Engineer: The target is a bacterial HicB family antitoxin from a type II toxin-antitoxin system.

Target sequence: MNFYTVILRKSQEYWVSLCLENGLVGQGNSPEEAIDRLQEAIASMEEIYQSDSDVYSGSISIQELHEFLTIEDQEEKTDVYELRKVYA

Starting nanobody, numbered sequentially along the chain: EVQLVESGGGVVQPGGSLRLSCAASGFVFGLFAMYWYRQAAGIERELIASISPSGSTYYVDSVKGRFTISRDNSENTMYLQMNSLRAEDTGLYYCAKDLTIRFYKSNIVINAKYWGQGTLVTVSS

Backbone model:
């Protein structure tokens, strides 16, 4: 069974989920909502990919991950992250 | 709810300048790549420029050296400075929000769900 590797963080008043396999992001008021929005984004990307030749591809780089983790100037509440498997 | 509102369009002579703004709300602005697209009459929207959350930029060849994209994350606003305008720059300019932290891999309309209403730029002699 295939799954996506997802990092969750809190940002301001939202939960934010990042898919490492494609760089897509979901946002919600809870971890579960952020994952739901991410799954919707993945579905939208797959739809566009089948109708167009140039879509997101490849896993995010370590540099891109570092950018995600350091946005917002290292607020104190952003040092806790969750790693989850999210099945398609 | 996500809202994107473009402004700053107008009528300008060839060689002139305009600065467009995109006011954003309803999302964590600083986490998302943002884009400028334009649409001439009878043509599909085309990517012009993009900017990453951290400020890295990309431009299509037709505007490179003339246009500058920027963002102010504290004001939730993205800008497009357009210099040396040409007649072929005439069109409706849209800002768009991406669904990804990547900007340089998104050169097509993949986030059409989140677009502004557009601001009209007319370059005429």
């Amino acid at each position: 069974m295939n799954f996506y590797t997802v990092i969750l963080r809190k940002s301001q008043e939202y939960w934010v989920s990042l898919c490492l396999e494609n760089g897509l992001v979901g946002q919600g008021n809870s971890p579960e909502e952020a994952i739901d929005r991410l799954q919707e984004a993945i579905a939208s990307m797959e739809e566009i990919y089948q109708s167009d030749s140039d879509v997101y591809s490849g896993s995010i780089s370590i540099q891109e991950l570092h950018e995600f983790l350091t946005i917002e100037d290292q607020e104190e509440k952003t040092d806790v992250y969750e790693l989850r498997k999210v099945y398609a | 709810e996500v809202q994107l509102v473009e402004s700053g369009g107008g009528v300008v002579q060839p060689g002139g300048s305009l600065r467009l703004s995109c006011a954003a709300s309803g999302f964590v602005f600083g986490l998302f790549a943002m884009y400028w697209y334009r649409q001439a009459a009878g043509i599909e929207r085309e990517l012009i420029a993009s900017i990453s959350p951290s400020g890295s930029t990309y431009y299509v060849d037709s505007v490179k050296g003339r246009f500058t994209i920027s963002r102010d994350n504290s004001e939730n606003t993205m800008y497009l400075q357009m210099n040396s305008l040409r007649a072929e720059d005439t069109g409706l300019y849209y800002c768009a929000k991406d669904l990804t932290i990547r900007f340089y891999k998104s050169n097509i309309v993949i986030n059409a769900k989140y677009w502004g209403q557009g601001t009209l730029v007319t370059v005429s002699s």

Analyst: None of these binders has been made or tested, so every structure and outcome is a prediction.

Engineer: If F32→K and K113→H go into the binder, is the complex more or less stable?

Analyst: Less stable, by prediction, so the starting design remains the parent. Binder F32 in CDR1 rests against target V25, while binder K113 in CDR3 only grazes target E40. The variant cannot be placed reliably. A charge beside a hydrophobic valine is a plausible cause, but the two effects are not separated.

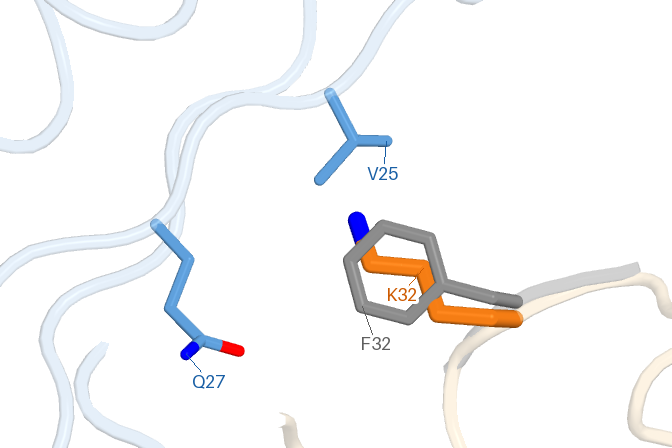
F32→K near target V25 and Q27, with the variant laid onto the parent's pose, the old side chain gray, the new one orange and target residues blue. In every panel, a dashed line is a polar contact in that particular model; the discussion ignores those that don't recur across predictions.

Engineer: Do V28→I and P53→Y hold the target more firmly than the parent does?

Analyst: No, just as firmly in the model, and the parent stays. Binder I28 keeps valine's contact with target Y14 and its backbone hydrogen bond to target Q27. In CDR2, tyrosine trades proline's contact with target I71 for E64 and E67.

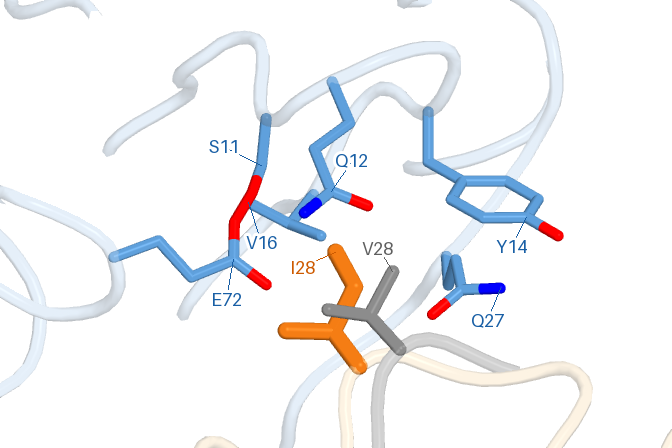
V28→I beside target S11, Y14, V16 and Q27.

Engineer: Quick check on V109→E: gain, loss, or wash?

Analyst: A predicted wash, so it is not kept. Neither residue at this CDR3 position touches the target steadily, which probably explains why a new charge is tolerated.

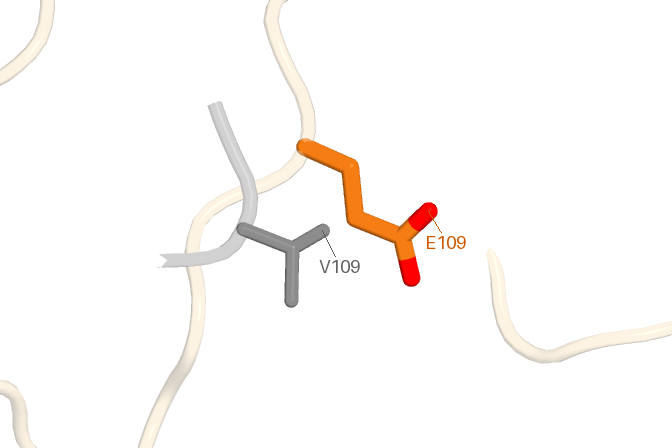
V109→E, with no target residue close enough to draw.

Engineer: With I110→Y, would the complex be more or less stable?

Analyst: About equally stable, as computed, and I110 stays. The isoleucine lies against target Y56, whereas tyrosine reaches target M45, I48 and V55. Meanwhile, target Y56 loses its hydrogen bond with binder D98 and its packing with binder T100, and binder P53 slips off target I71. The gains and losses may cancel.

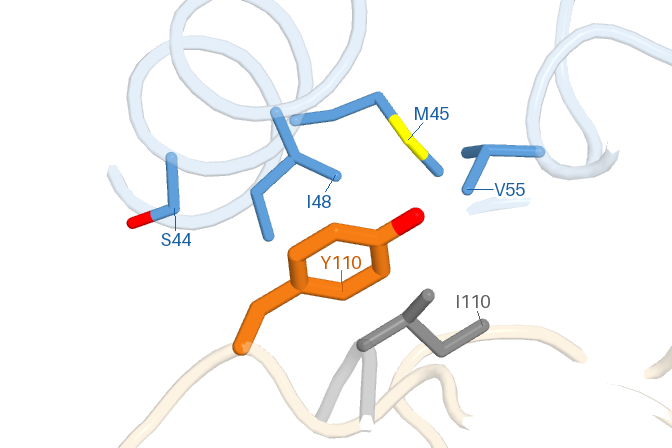
I110→Y near target S44, M45, I48 and V55, with the old binder laid onto the new pose.

Engineer: I'm curious whether K105→V leaves the target more firmly bound.

Analyst: No, the predicted hold is about the same, so the parent is unchanged. Neither side chain has a lasting partner on the target. Elsewhere, the backbone of binder G26 gains a hydrogen bond to target Y14, and binder P53 loses contact with target I71.

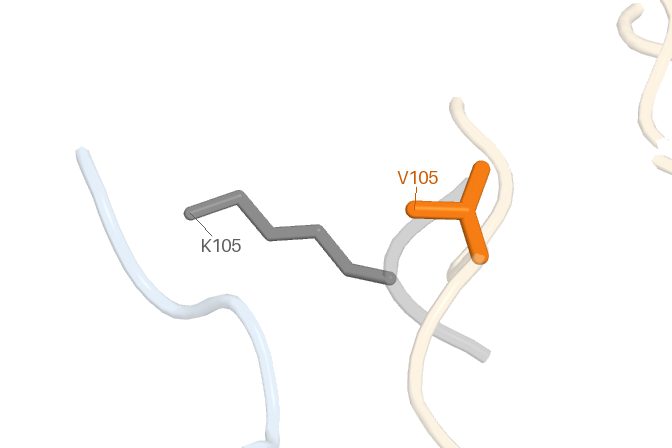
K105→V, with the old binder laid onto the new pose and no target residue near enough to show.

Engineer: I101→N together with R102→S: gain, loss, or wash?

Analyst: A predicted loss, and both are dropped. Binder I101 sits among target L18, E64 and F68 and pairs its backbone with target G23. Binder R102 hydrogen-bonds to the target backbone at S57, G58 and S59, lies along I60 and forms a salt bridge with E64. The variant has no dependable bound structure. Short polar residues probably cannot replace either the hydrophobic packing or arginine's reach and charge, though the blame cannot be divided.

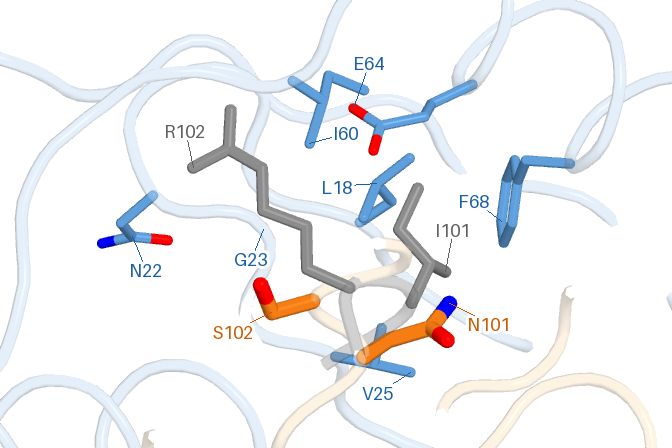
I101→N and R102→S among target L18, G23, I60, E64 and F68.

Engineer: Does D98→I make the complex more or less stable?

Analyst: About equally stable in the prediction, so D98 stays. The aspartate touches and hydrogen-bonds to target Y56, while isoleucine makes no steady contact. That bond seems to be worth little, perhaps because water can satisfy the same groups.

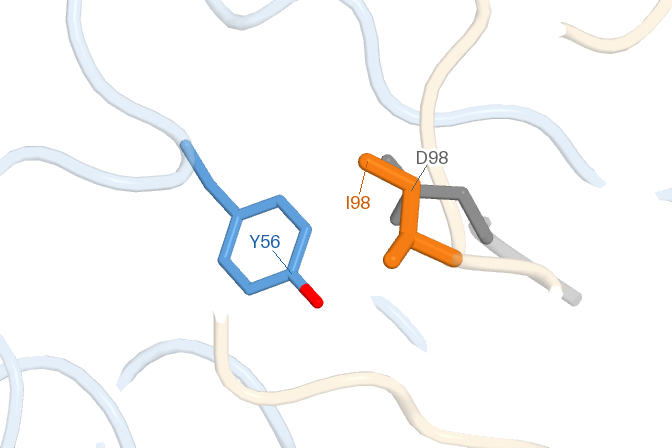
D98→I beside target Y56.

Engineer: Is the target held more firmly with I108→V?

Analyst: No, about as firmly as with the parent in the model, and it is not adopted. Binder I108 leans on target D52. The smaller valine keeps that contact and adds target V55, while binder P53 loses target I71. Either branched side chain appears to serve.

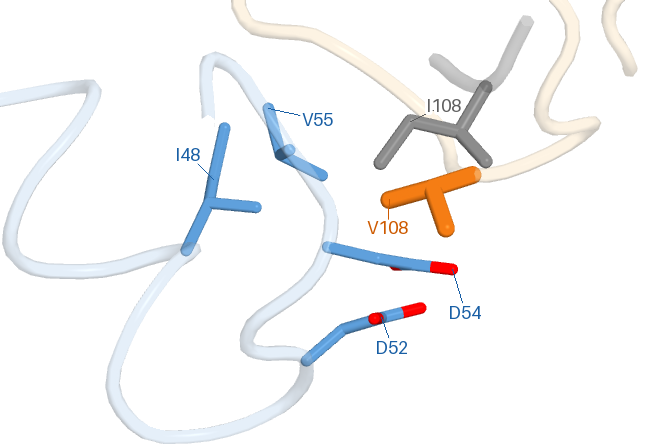
I108→V near target I48, D52 and V55.

Engineer: Is T100→G a gain, a loss, or a wash?

Analyst: A large predicted gain, and this variant becomes the parent. Binder T100 in CDR3 hydrogen-bonds to the backbone of target G23 and presses against target L24 and Y56. Glycine only brushes target G23, L24 and V25. Its neighbour I101 now packs against target G23, while binder P53 loosens from target I71.

The direct contacts alone do not explain the gain. However, position 100 lies between binder L99 and I101, whose backbones pair with a target strand at V25 and G23. Glycine has no side chain and allows more backbone angles, so it may let this stretch settle against the strand with less strain.

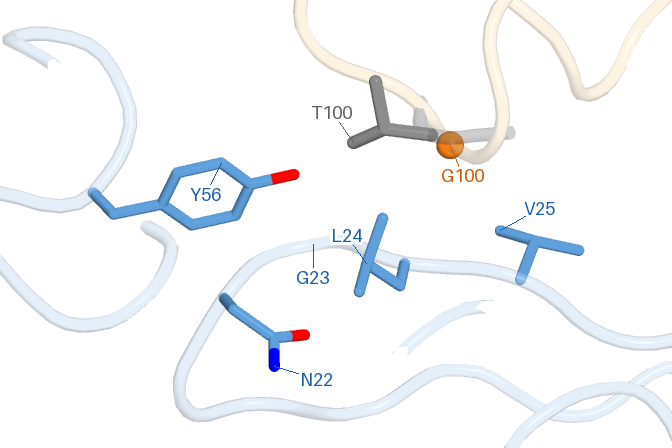
T100→G against target G23, L24, V25 and Y56.

Engineer: If Y104→F goes into this parent, is the complex more or less stable?

Analyst: About equally stable, as modelled, so the parent stands. Binder Y104 in CDR3 contacts target M45, Y49, V55 and Y56. Without the hydroxyl, the ring meets target Y49, S53 and V55. Binder S54 also loses its contacts with target E67, and binder R102 its packing against target E64, at no evident net cost.

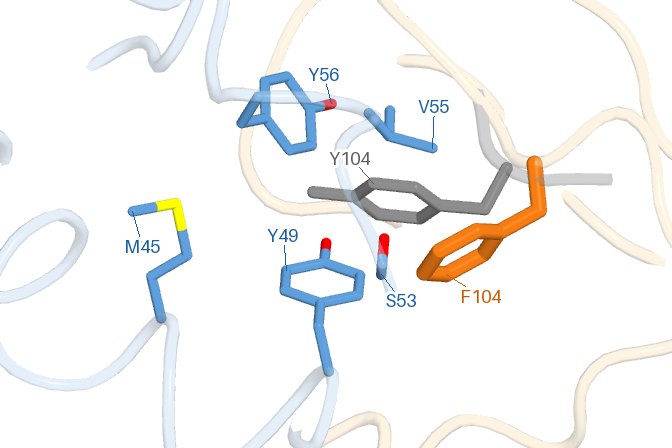
Y104→F among target M45, Y49, S53, V55 and Y56.

Engineer: Does Y104→K give a firmer hold than the parent?

Analyst: No, a similar one is expected, and it is not carried forward. Lysine gives up target M45 and Y49 but still lies along V55 and Y56, hydrogen-bonding to the latter. Its long carbon chain may partly stand in for the ring.

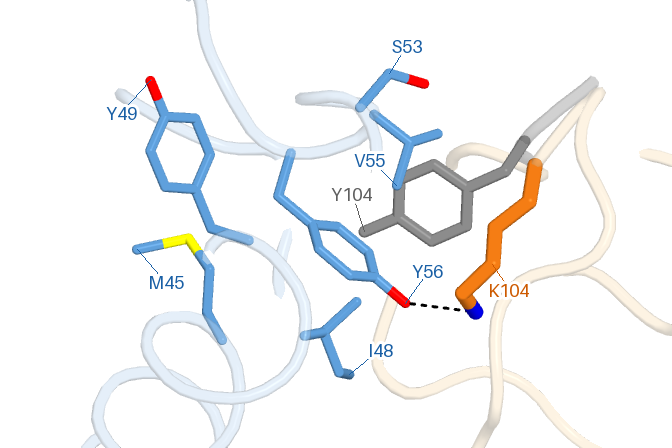
Y104→K near target M45, Y49, V55 and Y56.

Engineer: Quick check on P53→L with F103→L: gain, loss, or wash?

Analyst: A computed loss, so neither is kept. Binder P53 only skims target I71, and leucine makes fuller contact with target E67 and I71. At binder position 103, a faint touch on target V55 disappears, and neighbouring R102 stops packing against target E64. A disturbed CDR3 might outweigh the added contact, but neither substitution is seen alone.

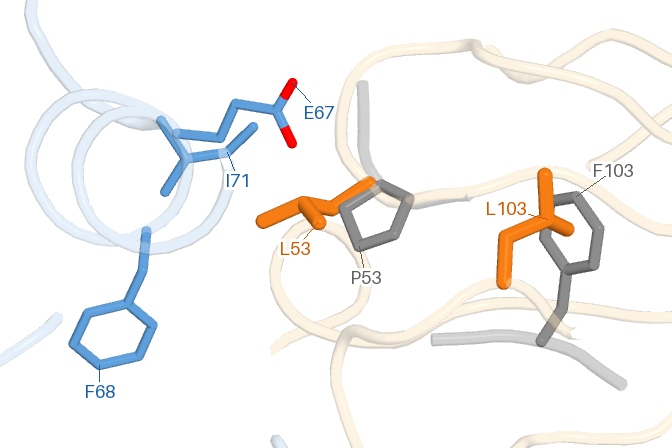
P53→L and F103→L, with target E67, F68 and I71.

Engineer: Would F32→D leave the complex more or less stable?

Analyst: Far less stable, by prediction, and F32 stays. Its ring covers target V25, and with aspartate no trustworthy binding arrangement emerges. Burying a carboxylate against valine would strip away its water without offering a partner. Both variants with a charge here fare worse, which suggests a need for a nonpolar side chain.

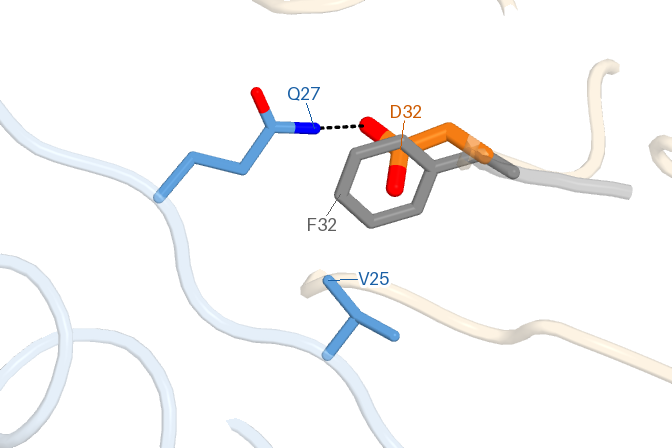
F32→D beside target V25 and Q27.

Engineer: I'm curious whether F27→S binds the target more firmly.

Analyst: No, less firmly in the model, so it is set aside. Binder F27 lightly touches target Y14 and Q27, and serine retains only the touch on Q27. Binder Y104 even gains a hydrogen bond to the backbone of target Y56. These contacts hardly explain the loss, so the ring may be supporting the shape of CDR1.

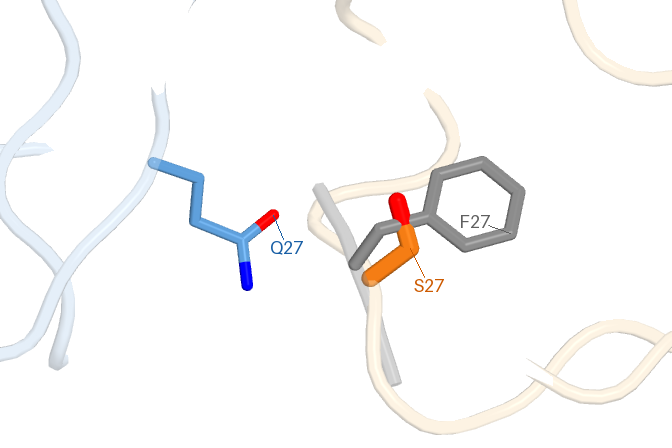
Binder F27→S beside target Q27.

Engineer: L31→N plus N111→D: gain, loss, or wash?

Analyst: A large predicted loss, and the parent stays. Binder L31 in CDR1 nestles among target V16, F68 and I71, while binder N111 just reaches target I48. The variant's position on the target is uncertain. A polar amide in that hydrophobic patch is the likelier problem, but a new charge near target I48 could contribute.

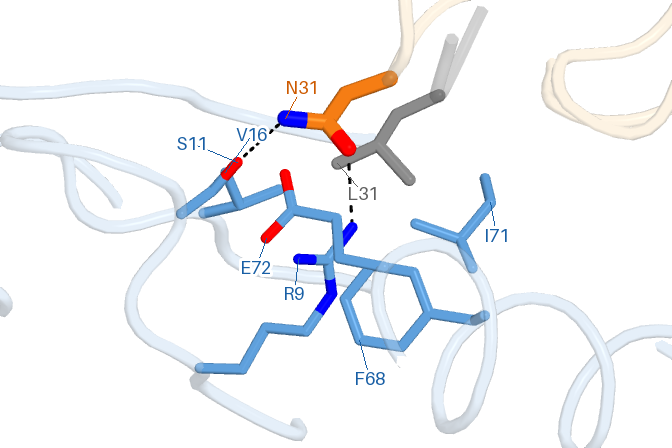
L31→N among target V16, F68 and I71.

Engineer: With P53→F and N111→L, is the complex more or less stable?

Analyst: More stable, as computed, and both pass into the new parent. Where proline only grazes target I71, phenylalanine lies along the target helix at E64, E67 and F68. Binder L111 lightly touches target M45 as well as I48, and binder S54 loses its hydrogen bond and packing with target E67. The ring plausibly suits target F68 and the glutamates' carbon stems, but the credit belongs to the pair. Tyrosine and leucine at 53, in other pairs, also add contacts without a predicted gain.

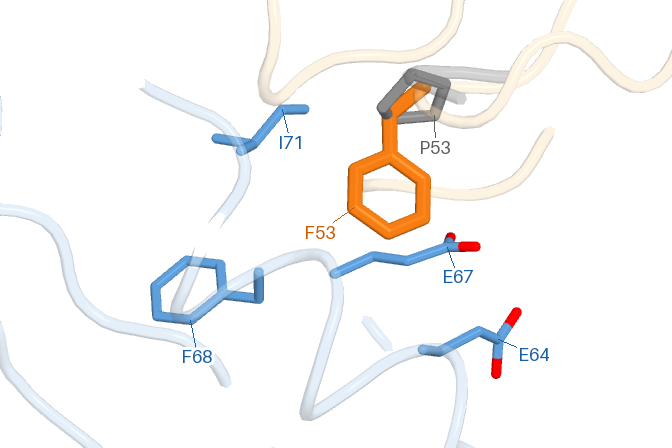
P53→F against target E64, E67, F68 and I71.

Engineer: Does I101→H hold the target more firmly than this parent does?

Analyst: No, far less firmly by prediction, so I101 remains. Isoleucine fits against target L18, G23 and E64. Histidine keeps the backbone bond to target G23 and touches L18, V25 and F68, while binder L111 picks up target S44. Contacts persist, so the cost may come from burying a flat, polar ring where a branched hydrocarbon fits.

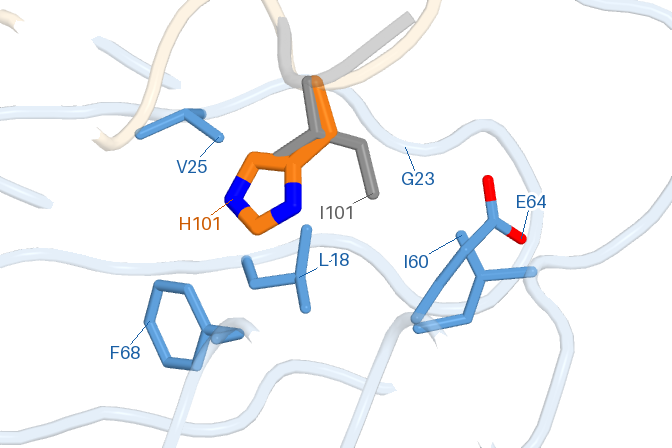
I101→H among target L18, G23, V25, E64 and F68.

Engineer: Quick check on I108→D with K113→D: gain, loss, or wash?

Analyst: A wash in the model, and neither is retained. Binder I108 now rests on target I48, whereas aspartate sits near the like charge of target D52. Binder position 113 has no steady contact either way, and binder Y104 loses target M45. Surrounding water may soften the repulsion.

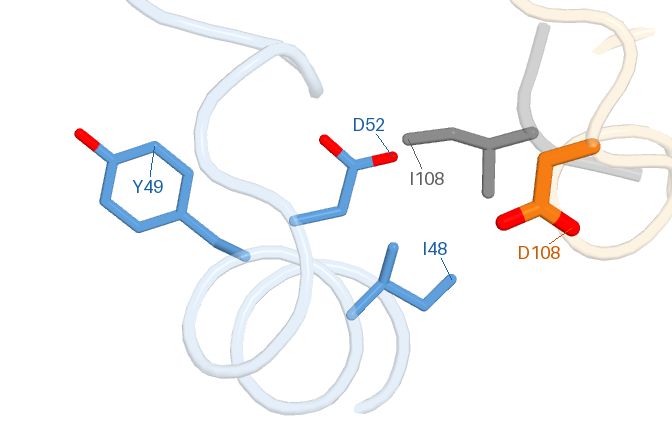
I108→D near target I48, Y49 and D52.

Engineer: If L31→V and Y104→F go in together, is the complex more or less stable?

Analyst: More stable, as predicted, and both are kept. Binder V31 meets the same target V16, F68 and I71 as leucine, and binder F104 the same target M45, V55 and Y56 as tyrosine. Binder V28 gains contact with target V16, and binder S54 regains its hydrogen bond to target E67. A smaller residue at 31 may let CDR1 sit closer. Y104→F alone is neutral, which hints at the valine, but that comparison uses a different parent.

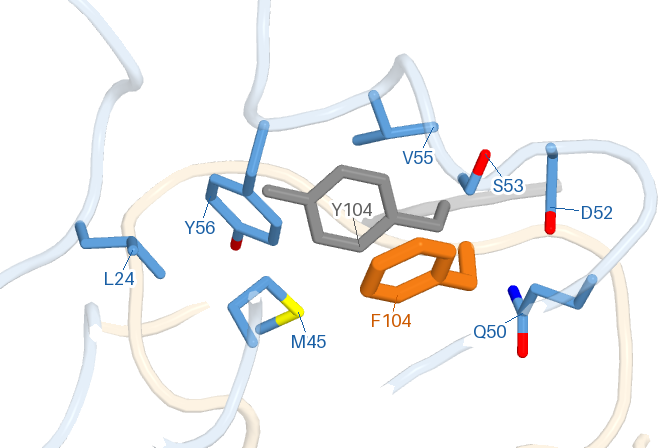
Y104→F against target M45, V55 and Y56.

Engineer: Which design comes out best overall?

Analyst: The one carrying L31→V, P53→F, T100→G, Y104→F and N111→L. It is predicted to bind far better than the start, with a confidently modelled interface.

Its sequence: EVQLVESGGGVVQPGGSLRLSCAASGFVFGVFAMYWYRQAAGIERELIASISFSGSTYYVDSVKGRFTISRDNSENTMYLQMNSLRAEDTGLYYCAKDLGIRFFKSNIVILAKYWGQGTLVTVSS

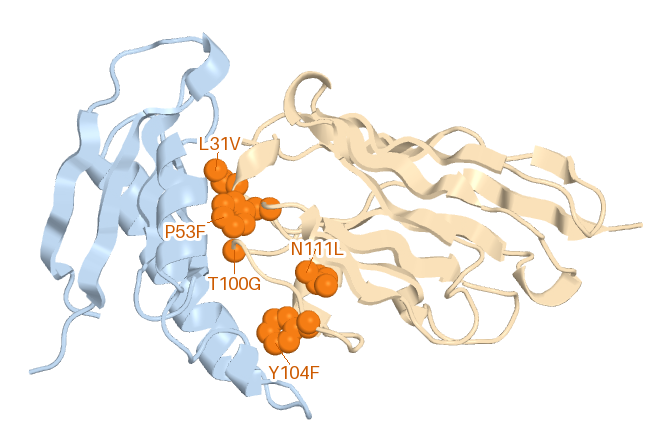
The whole final complex, with the target pale blue, the binder pale orange and side chains that differ from the start as orange spheres.

Engineer: What does this target want from a binder?

Analyst: The predictions favor a CDR3 that pairs its backbone with target G23 and V25 through binder I101 and L99, with glycine between them. Isoleucine suits 101 far better than histidine, and arginine at 102 supplies backbone hydrogen bonds and a salt bridge to target E64.

Around that core, they favor nonpolar side chains: binder F32 over target V25, and binder V31 against target V16, F68 and I71. Binder F53 covers the target helix from E64 to I71, and binder F104 meets target M45, V55 and Y56, although the gains involving 31, 53 and 104 all come from paired substitutions.

They disfavor charge at binder 32, serine in place of F27 and, probably, polar residues at 31 or 101. Binder positions 98, 104, 105 and 108 to 110 tolerate the replacements tried. Extra contacts alone do not reliably improve predicted binding, and the largest gain comes from removing a side chain where the two backbones meet.